# Shaping a nanobody against a YcfA-like protein

Our target is a small YcfA-like protein from Bacillota. The site we are looking at takes in a helix near the start of the chain and the helix and tail at its end.

Here is the target: MLLGKWDKLIRDILSENKNLRFDDLSKALIKMGYKEYQPKSGGSHYTYRKEKCMPITLPKQQPMNKAYIELVSNAVKQYLETEG

And here is our starting nanobody: QVQLQESGGGLVQAGGSLRLSCAASGGTSSIIFMGWFRQAPGKEREFVAASHWRVDLTYYADSVRGRFTISRDNAKNTVYLEMNSLKPEDTAVYYCAARTRPKGRASDTSAYDFWGQGTQVTVSS

The predicted pose of the binder on its target:
């Protein structure tokens, strides 16, 4: 069974790979159904919202702070358990 | 459809270890989660552990966390339950289950649509 890009991204996030970038986390959230909102004027944080889920806020930074990777990892776990 | 066959049950002394296997056949590409449940005489079937079929995501009942380990071998379409530090209260028929539809929590019995026939585990004091 061949590994798809989505399956690889999921595994990287679940393992909390420290080389994950903002774009990786953003792409995962969007694919899981979160809507992306731009930072307010002068801000650096993007907000991701999904019905019945806690909002997730990510800064556009590199390296990505572990705390943000953990937030997205938790969202991936919830998604995989309930949605697939 | 999906067919499940448990093996590895038996009699073991308290403090001992046992490894259960569950081989899946038919329709296995549709499996999302594989799980282990158990039922002691006179009790309701209860959740033990579950593993996502494609990624390393696992769940455990509080009563077995730290003592039991679920793992999978996708090449063999098999899930395993390694049970360590066994206690008399772990005595039960252990059932393998598969979930092929996205719904509910990994611990919800109703989320699983295919079941094995069970294997007896008896832990003597």
């Amino acid at each position: 069974m061949l590994l798809g890009k989505w399956d690889k991204l999921i595994r990287d996030i679940l393992s909390e790979n420290k080389n994950l970038r903002f774009d990786d986390l953003s792409k995962a959230l969007i694919k899981m159904g979160y809507k992306e909102y731009q930072p307010k004027s002068g801000g650096s944080h993007y907000t991701y919202r999904k019905e019945k889920c806690m909002p997730i806020t990510l800064p556009k930074q590199q390296p990505m702070n572990k705390a943000y990777i953990e937030l997205v990892s938790n969202a991936v776990k919830q998604y995989l358990e309930t949605e697939g | 459809q999906v067919q499940l066959q448990e093996s590895g049950g038996g009699l073991v002394q308290a403090g001992g270890s046992l490894r259960l296997s569950c081989a899946a056949s038919g329709g296995t590409s549709s499996i999302i989660f594989m799980g282990w449940f158990r039922q002691a005489p006179g009790k309701e079937r209860e959740f033990v552990a579950a593993s996502h079929w494609r990624v390393d995501l696992t769940y455990y009942a509080d009563s077995v966390r730290g003592r039991f380990t679920i793992s999978r071998d996708n090449a063999k379409n098999t899930v395993y339950l390694e049970m360590n530090s066994l206690k008399p209260e772990d005595t039960a028929v252990y059932y393998c289950a598969a979930r092929t539809r996205p719904k509910g929590r990994a611990s919800d019995t109703s989320a699983y649509d295919f079941w094995g026939q069970g294997t007896q585990v008896t832990v003597s004091s």

Numbering is sequential along each chain, with no antibody scheme. On the target, keep an eye on D7 to L14 and K77 to G84. Every mutation is in the nanobody, and we compare each variant with the running best. All the structures and outcomes you will meet are computed, and none is measured.

## L57Y+Y59L

We begin in CDR2, where L57 rests against the target's K77 and L80, and Y59 against its E81. Exchanging the two side chains brings a predicted gain, and this becomes the running best.

Y57 keeps the leucine's contacts and also reaches E81, with a hydrogen bond, while L59 still touches E81. A ring tipped with a hydroxyl plausibly suits this partly greasy, partly charged patch, though we cannot divide the credit between the mutations.

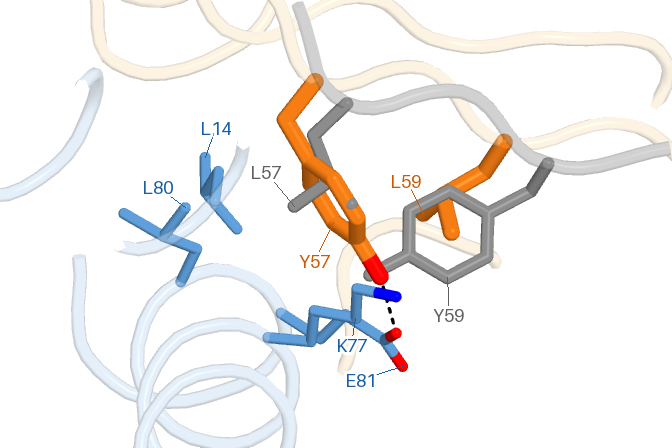
L57Y+Y59L beside the target's K77, L80 and E81, with old side chains gray, new ones orange and target residues blue. Throughout, dashed lines are the polar contacts of just the one model drawn; only those that persist from model to model count as bonds in the text.

## A106V+D108T

In CDR3, A106 lies against the target's E81, their backbones hydrogen-bonded, while D108 has no lasting contact. Computed binding goes up, and we carry both mutations forward.

V106 makes the same contacts as alanine, and T108 stays clear of the target. Two hydrogen bonds elsewhere actually disappear, so the contacts do not explain the gain.

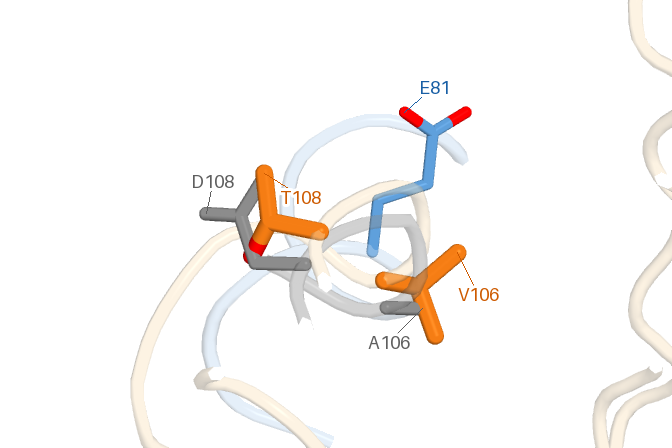
A106V+D108T, shown with the target's E81.

## R99Y+G104L

R99 hydrogen-bonds to the backbone of the target's T82, and G104 just grazes E81 and T82. The pair is predicted to be severely damaging, so we leave it behind.

The nanobody no longer has a reliable placement. Losing the arginine's bond could matter, as could putting a side chain where glycine has none.

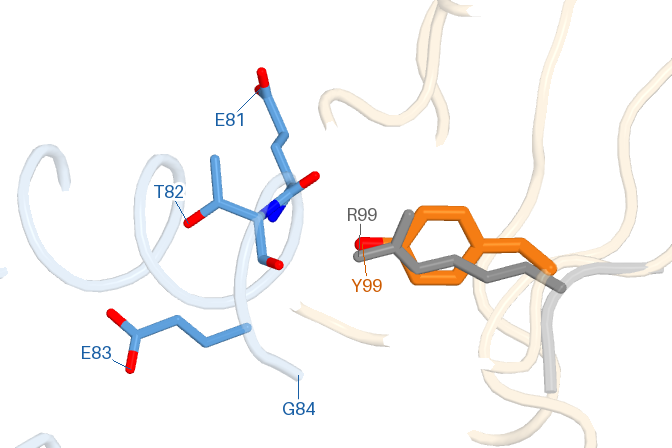
R99Y, overlaid on the earlier design's pose, with the target's E81 to G84.

## R54F+G104K

R54 lies against the target's D7 and forms a salt bridge with it; G104 is at the edge of E81 and T82. Predicted affinity is much lower, and the running best stands.

F54 finds no stable partner, K104 remains peripheral, and the nanobody's R105 loses its salt bridge to E81. Phenylalanine cannot pair with aspartate's charge, a likely cost, although the lysine may contribute.

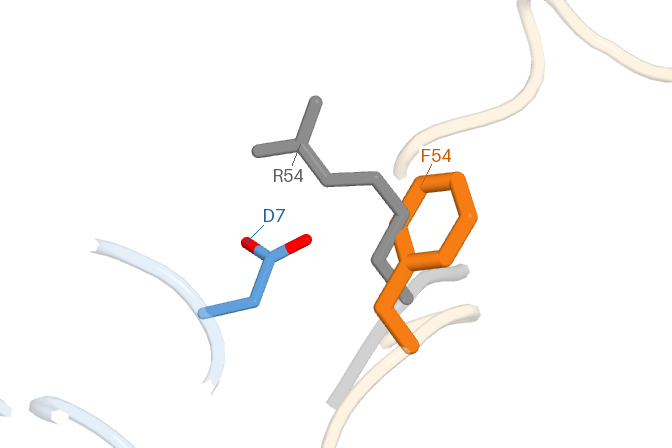
R54F near the target's D7.

## R105K

R105 has that salt bridge to the target's E81 and also touches T82. Lysine is predicted to be tolerated, with about the same result, and we keep arginine.

K105 only brushes E81. Apparently this salt bridge is dispensable, at least while the position stays positive.

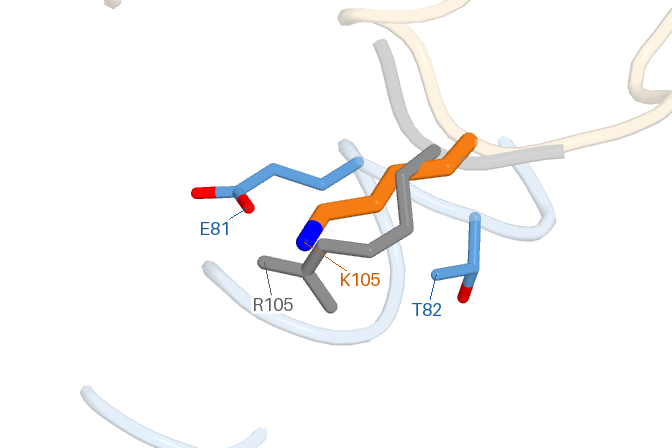
R105K with the target's E81 and T82.

## Y57Q+V106N

Y57 covers the target's K77, L80 and E81, hydrogen-bonding to the last, and V106 holds E81 through packing and a backbone bond. Here we get a large predicted loss, and neither mutation stays.

No dependable binding arrangement emerges. Both replacements are polar amides, so the likely problem is lost nonpolar surface around E81, from either position or both.

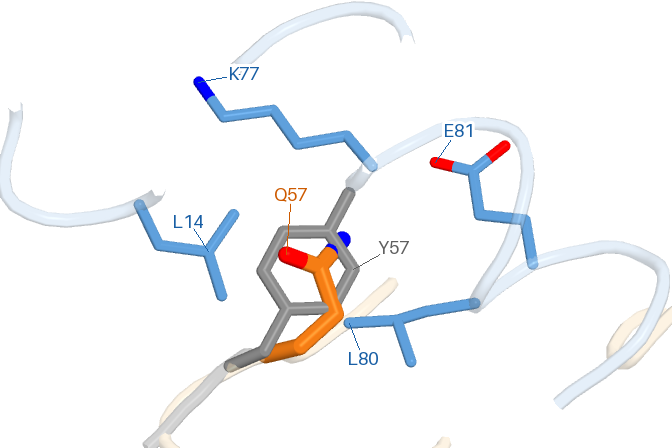
Y57Q beside the target's K77, L80 and E81.

## H52R+R54E

H52 sits against the target's L80, and R54 pairs with its D7. This combination is expected to hurt badly, so we set it aside.

R52 retains L80 and adds a hydrogen bond to the backbone of G84. E54, however, puts a negative charge next to D7. Turning attraction into repulsion is the simplest reading, though neither mutation is tested alone.

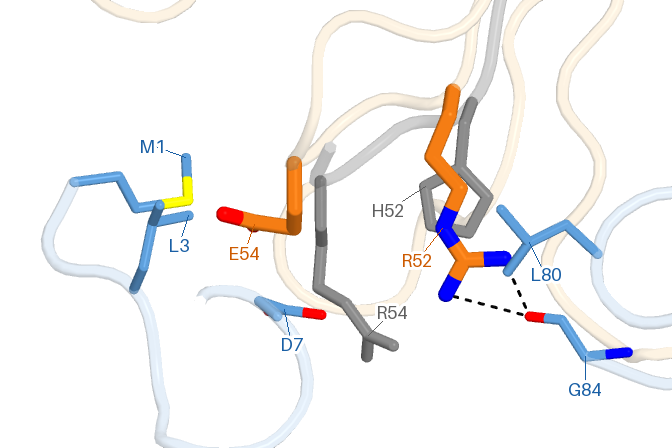
H52R+R54E with the target's D7, L80 and G84.

## F33E+R54T

F33, in CDR1, leans on the target's L80, while R54 supplies the bridge to D7. Computed binding goes down sharply, and the running best is unchanged.

The variant has no convincing position on the target. Glutamate is a poor partner for leucine, and threonine is short and uncharged, so both contacts probably suffer.

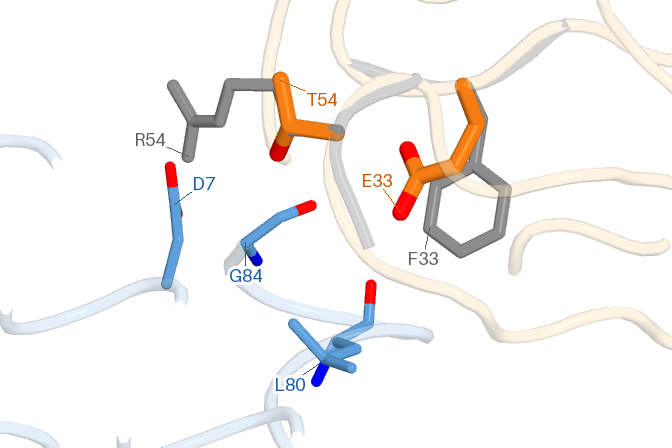
F33E+R54T, overlaid on the earlier design's pose, with the target's D7, L80 and G84.

## F33W

Now we change only F33, the ring against the target's L80. Tryptophan is predicted to be advantageous, and this is our new running best.

W33 still meets L80 and adds hydrogen bonds to the backbones of L80 and G84. The nanobody's R99 and P102 also pick up G84. Tryptophan offers a broad face plus an NH donor, which seems to suit a helix end, where backbone carbonyls are exposed.

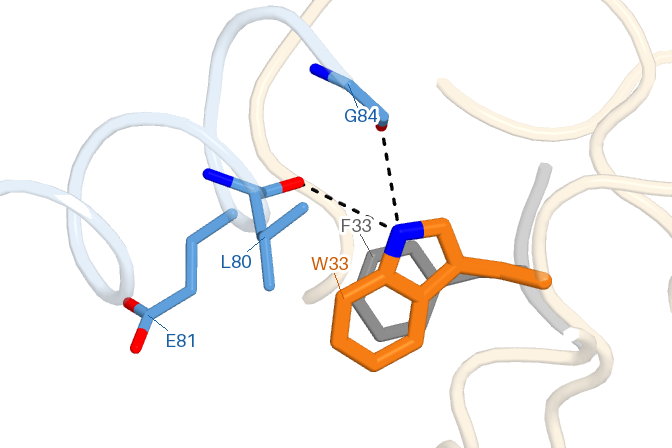
F33W with the target's L80, E81 and G84.

## Y57R

Back to Y57, which spans the target's K77, L80 and E81. With arginine, predicted affinity is far lower, so tyrosine stays.

R57 does form a salt bridge with E81, and still touches K77 and L80. But its charge sits close to K77, and the nanobody's R72 now approaches the target's R11. Repulsion and the missing ring may outweigh the new bridge. When you design a charge pair, check the neighbours too.

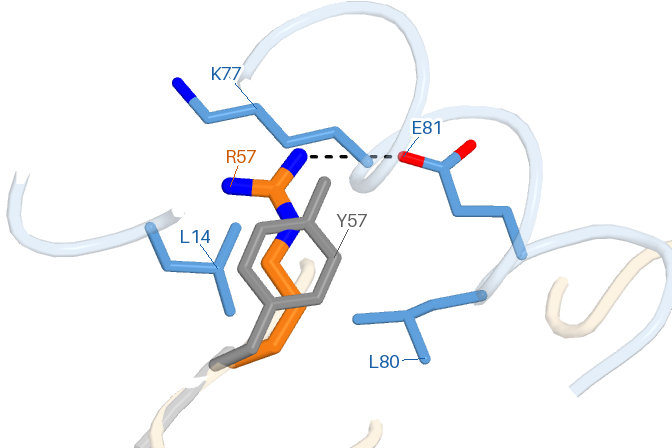
Y57R among the target's K77, L80 and E81.

## W33F+V106W

W33 bonds to the backbones of the target's L80 and G84, and V106 to that of E81. The predicted loss is large, and we keep neither mutation.

F33 touches L80 without the hydrogen bonds, and W106 touches E81 without the backbone bond. The nanobody's R99 and P102 let go of G84 as well. Reversing F33W presumably accounts for some of this, and bulk at 106 may add to it.

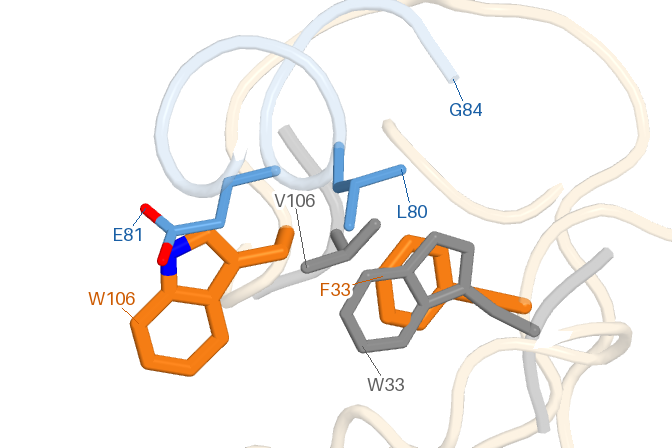
W33F+V106W with the target's L80, E81 and G84.

## R54Y

This time R54, the partner of the target's D7, changes alone. Tyrosine is expected to hurt, and we retain arginine.

Y54 touches the target's M1 and makes a backbone hydrogen bond to R11, but these apparently cannot replace the salt bridge. That fits every replacement at 54: each removes the positive charge, and each of those variants fares worse.

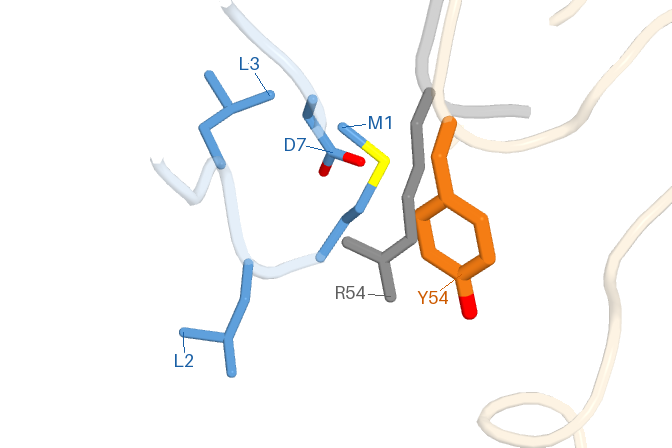
R54Y with the target's M1, L2, L3 and D7.

## W33L

W33 both packs against the target's L80 and bonds to the backbone there and at G84. Leucine is predicted to be strongly damaging, and we discard it.

L33 makes no consistent contact, and the nanobody also loses its CDR3 contacts with G84 and the packing of L59 on E81. Being hydrophobic seems insufficient at this position.

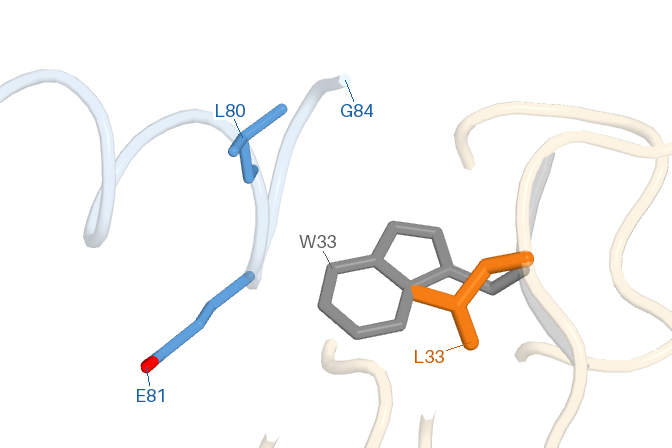
W33L near the target's L80, E81 and G84.

## V106N

Here V106, with its packing and backbone bond to the target's E81, is mutated alone. Computed binding goes down a long way, so valine remains.

N106 trades both contacts for a hydrogen bond to the backbone of L80, and other CDR3 contacts with E81 and G84 vanish. The polar side chain may pull the loop out of register.

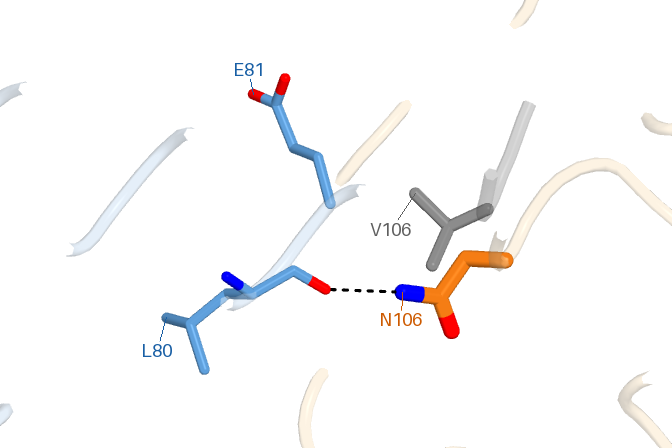
V106N with the target's L80 and E81.

## R105S+V106P

Both old residues engage the target's E81, R105 through charge and V106 through packing and its backbone. The result is a heavy predicted loss, and the running best holds.

S105 scarcely reaches E81, while P106 touches it without the backbone bond. Proline has no backbone NH to donate, which makes it a plausible cause, though serine also removes a charge.

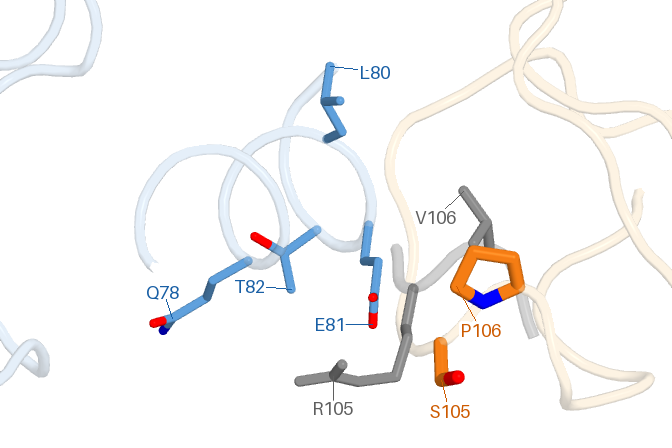
R105S+V106P with the target's Q78, L80, E81 and T82.

## W33M

Again we take W33, with its hold on the target's L80 and G84, and try a flexible side chain. Predicted affinity is much lower, so we stay with tryptophan.

M33 settles on no target residue, and the nanobody's R99 and P102 lose G84. Methionine, like leucine, lacks both ring and donor. Since phenylalanine does reach L80, the ring probably provides the packing, and tryptophan's NH the extra hold.

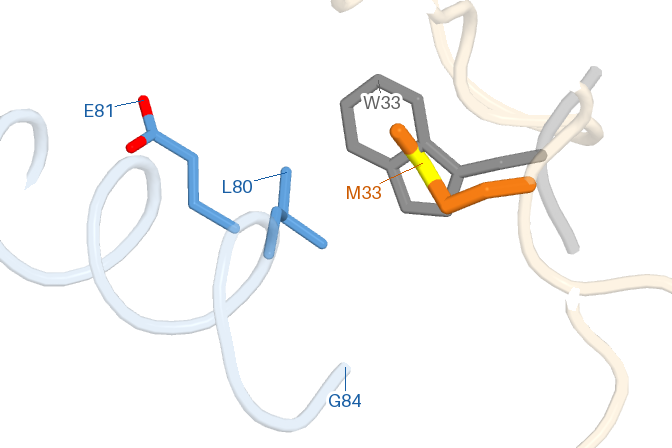
W33M near the target's L80, E81 and G84.

## What this target wants

The best design overall carries F33W+L57Y+Y59L+A106V+D108T. Its interface is confidently modelled, and its predicted binding is far better than the start's.

Here is its sequence: QVQLQESGGGLVQAGGSLRLSCAASGGTSSIIWMGWFRQAPGKEREFVAASHWRVDYTLYADSVRGRFTISRDNAKNTVYLEMNSLKPEDTAVYYCAARTRPKGRVSTTSAYDFWGQGTQVTVSS

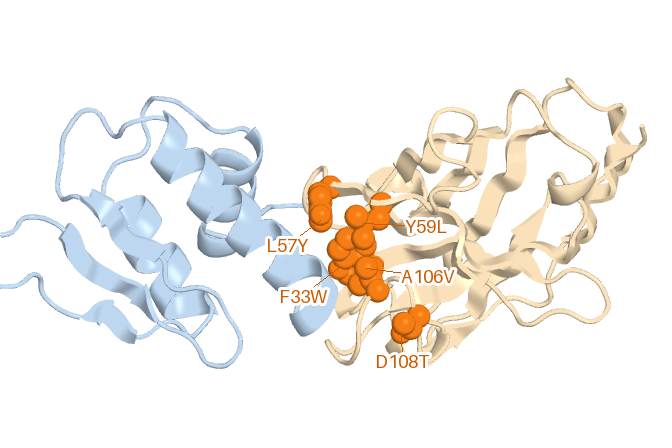
The whole final complex, with the target pale blue, the nanobody pale orange and side chains that differ from the start as orange spheres.

The predictions favor a nanobody that surrounds the target's L80, E81 and G84, with a second foothold at D7. At nanobody position 33 they favor tryptophan, for packing and backbone hydrogen bonds. At 54 they favor arginine opposite D7, and at 57 a neutral tyrosine across K77, L80 and E81. Position 106 does best with a compact, nonpolar residue that preserves the backbone bond to E81.

Position 105 accepts arginine or lysine. H52, L59, R99 and P102 add supporting contacts, but their individual worth is untested, as is that of T108.

The predictions argue against nonaromatic residues at 33, losing the positive charge at 54, adding one at 57, and asparagine at 106. Tryptophan or proline at 106, and larger residues at 104, also look unfavorable, though we see those only in paired mutations.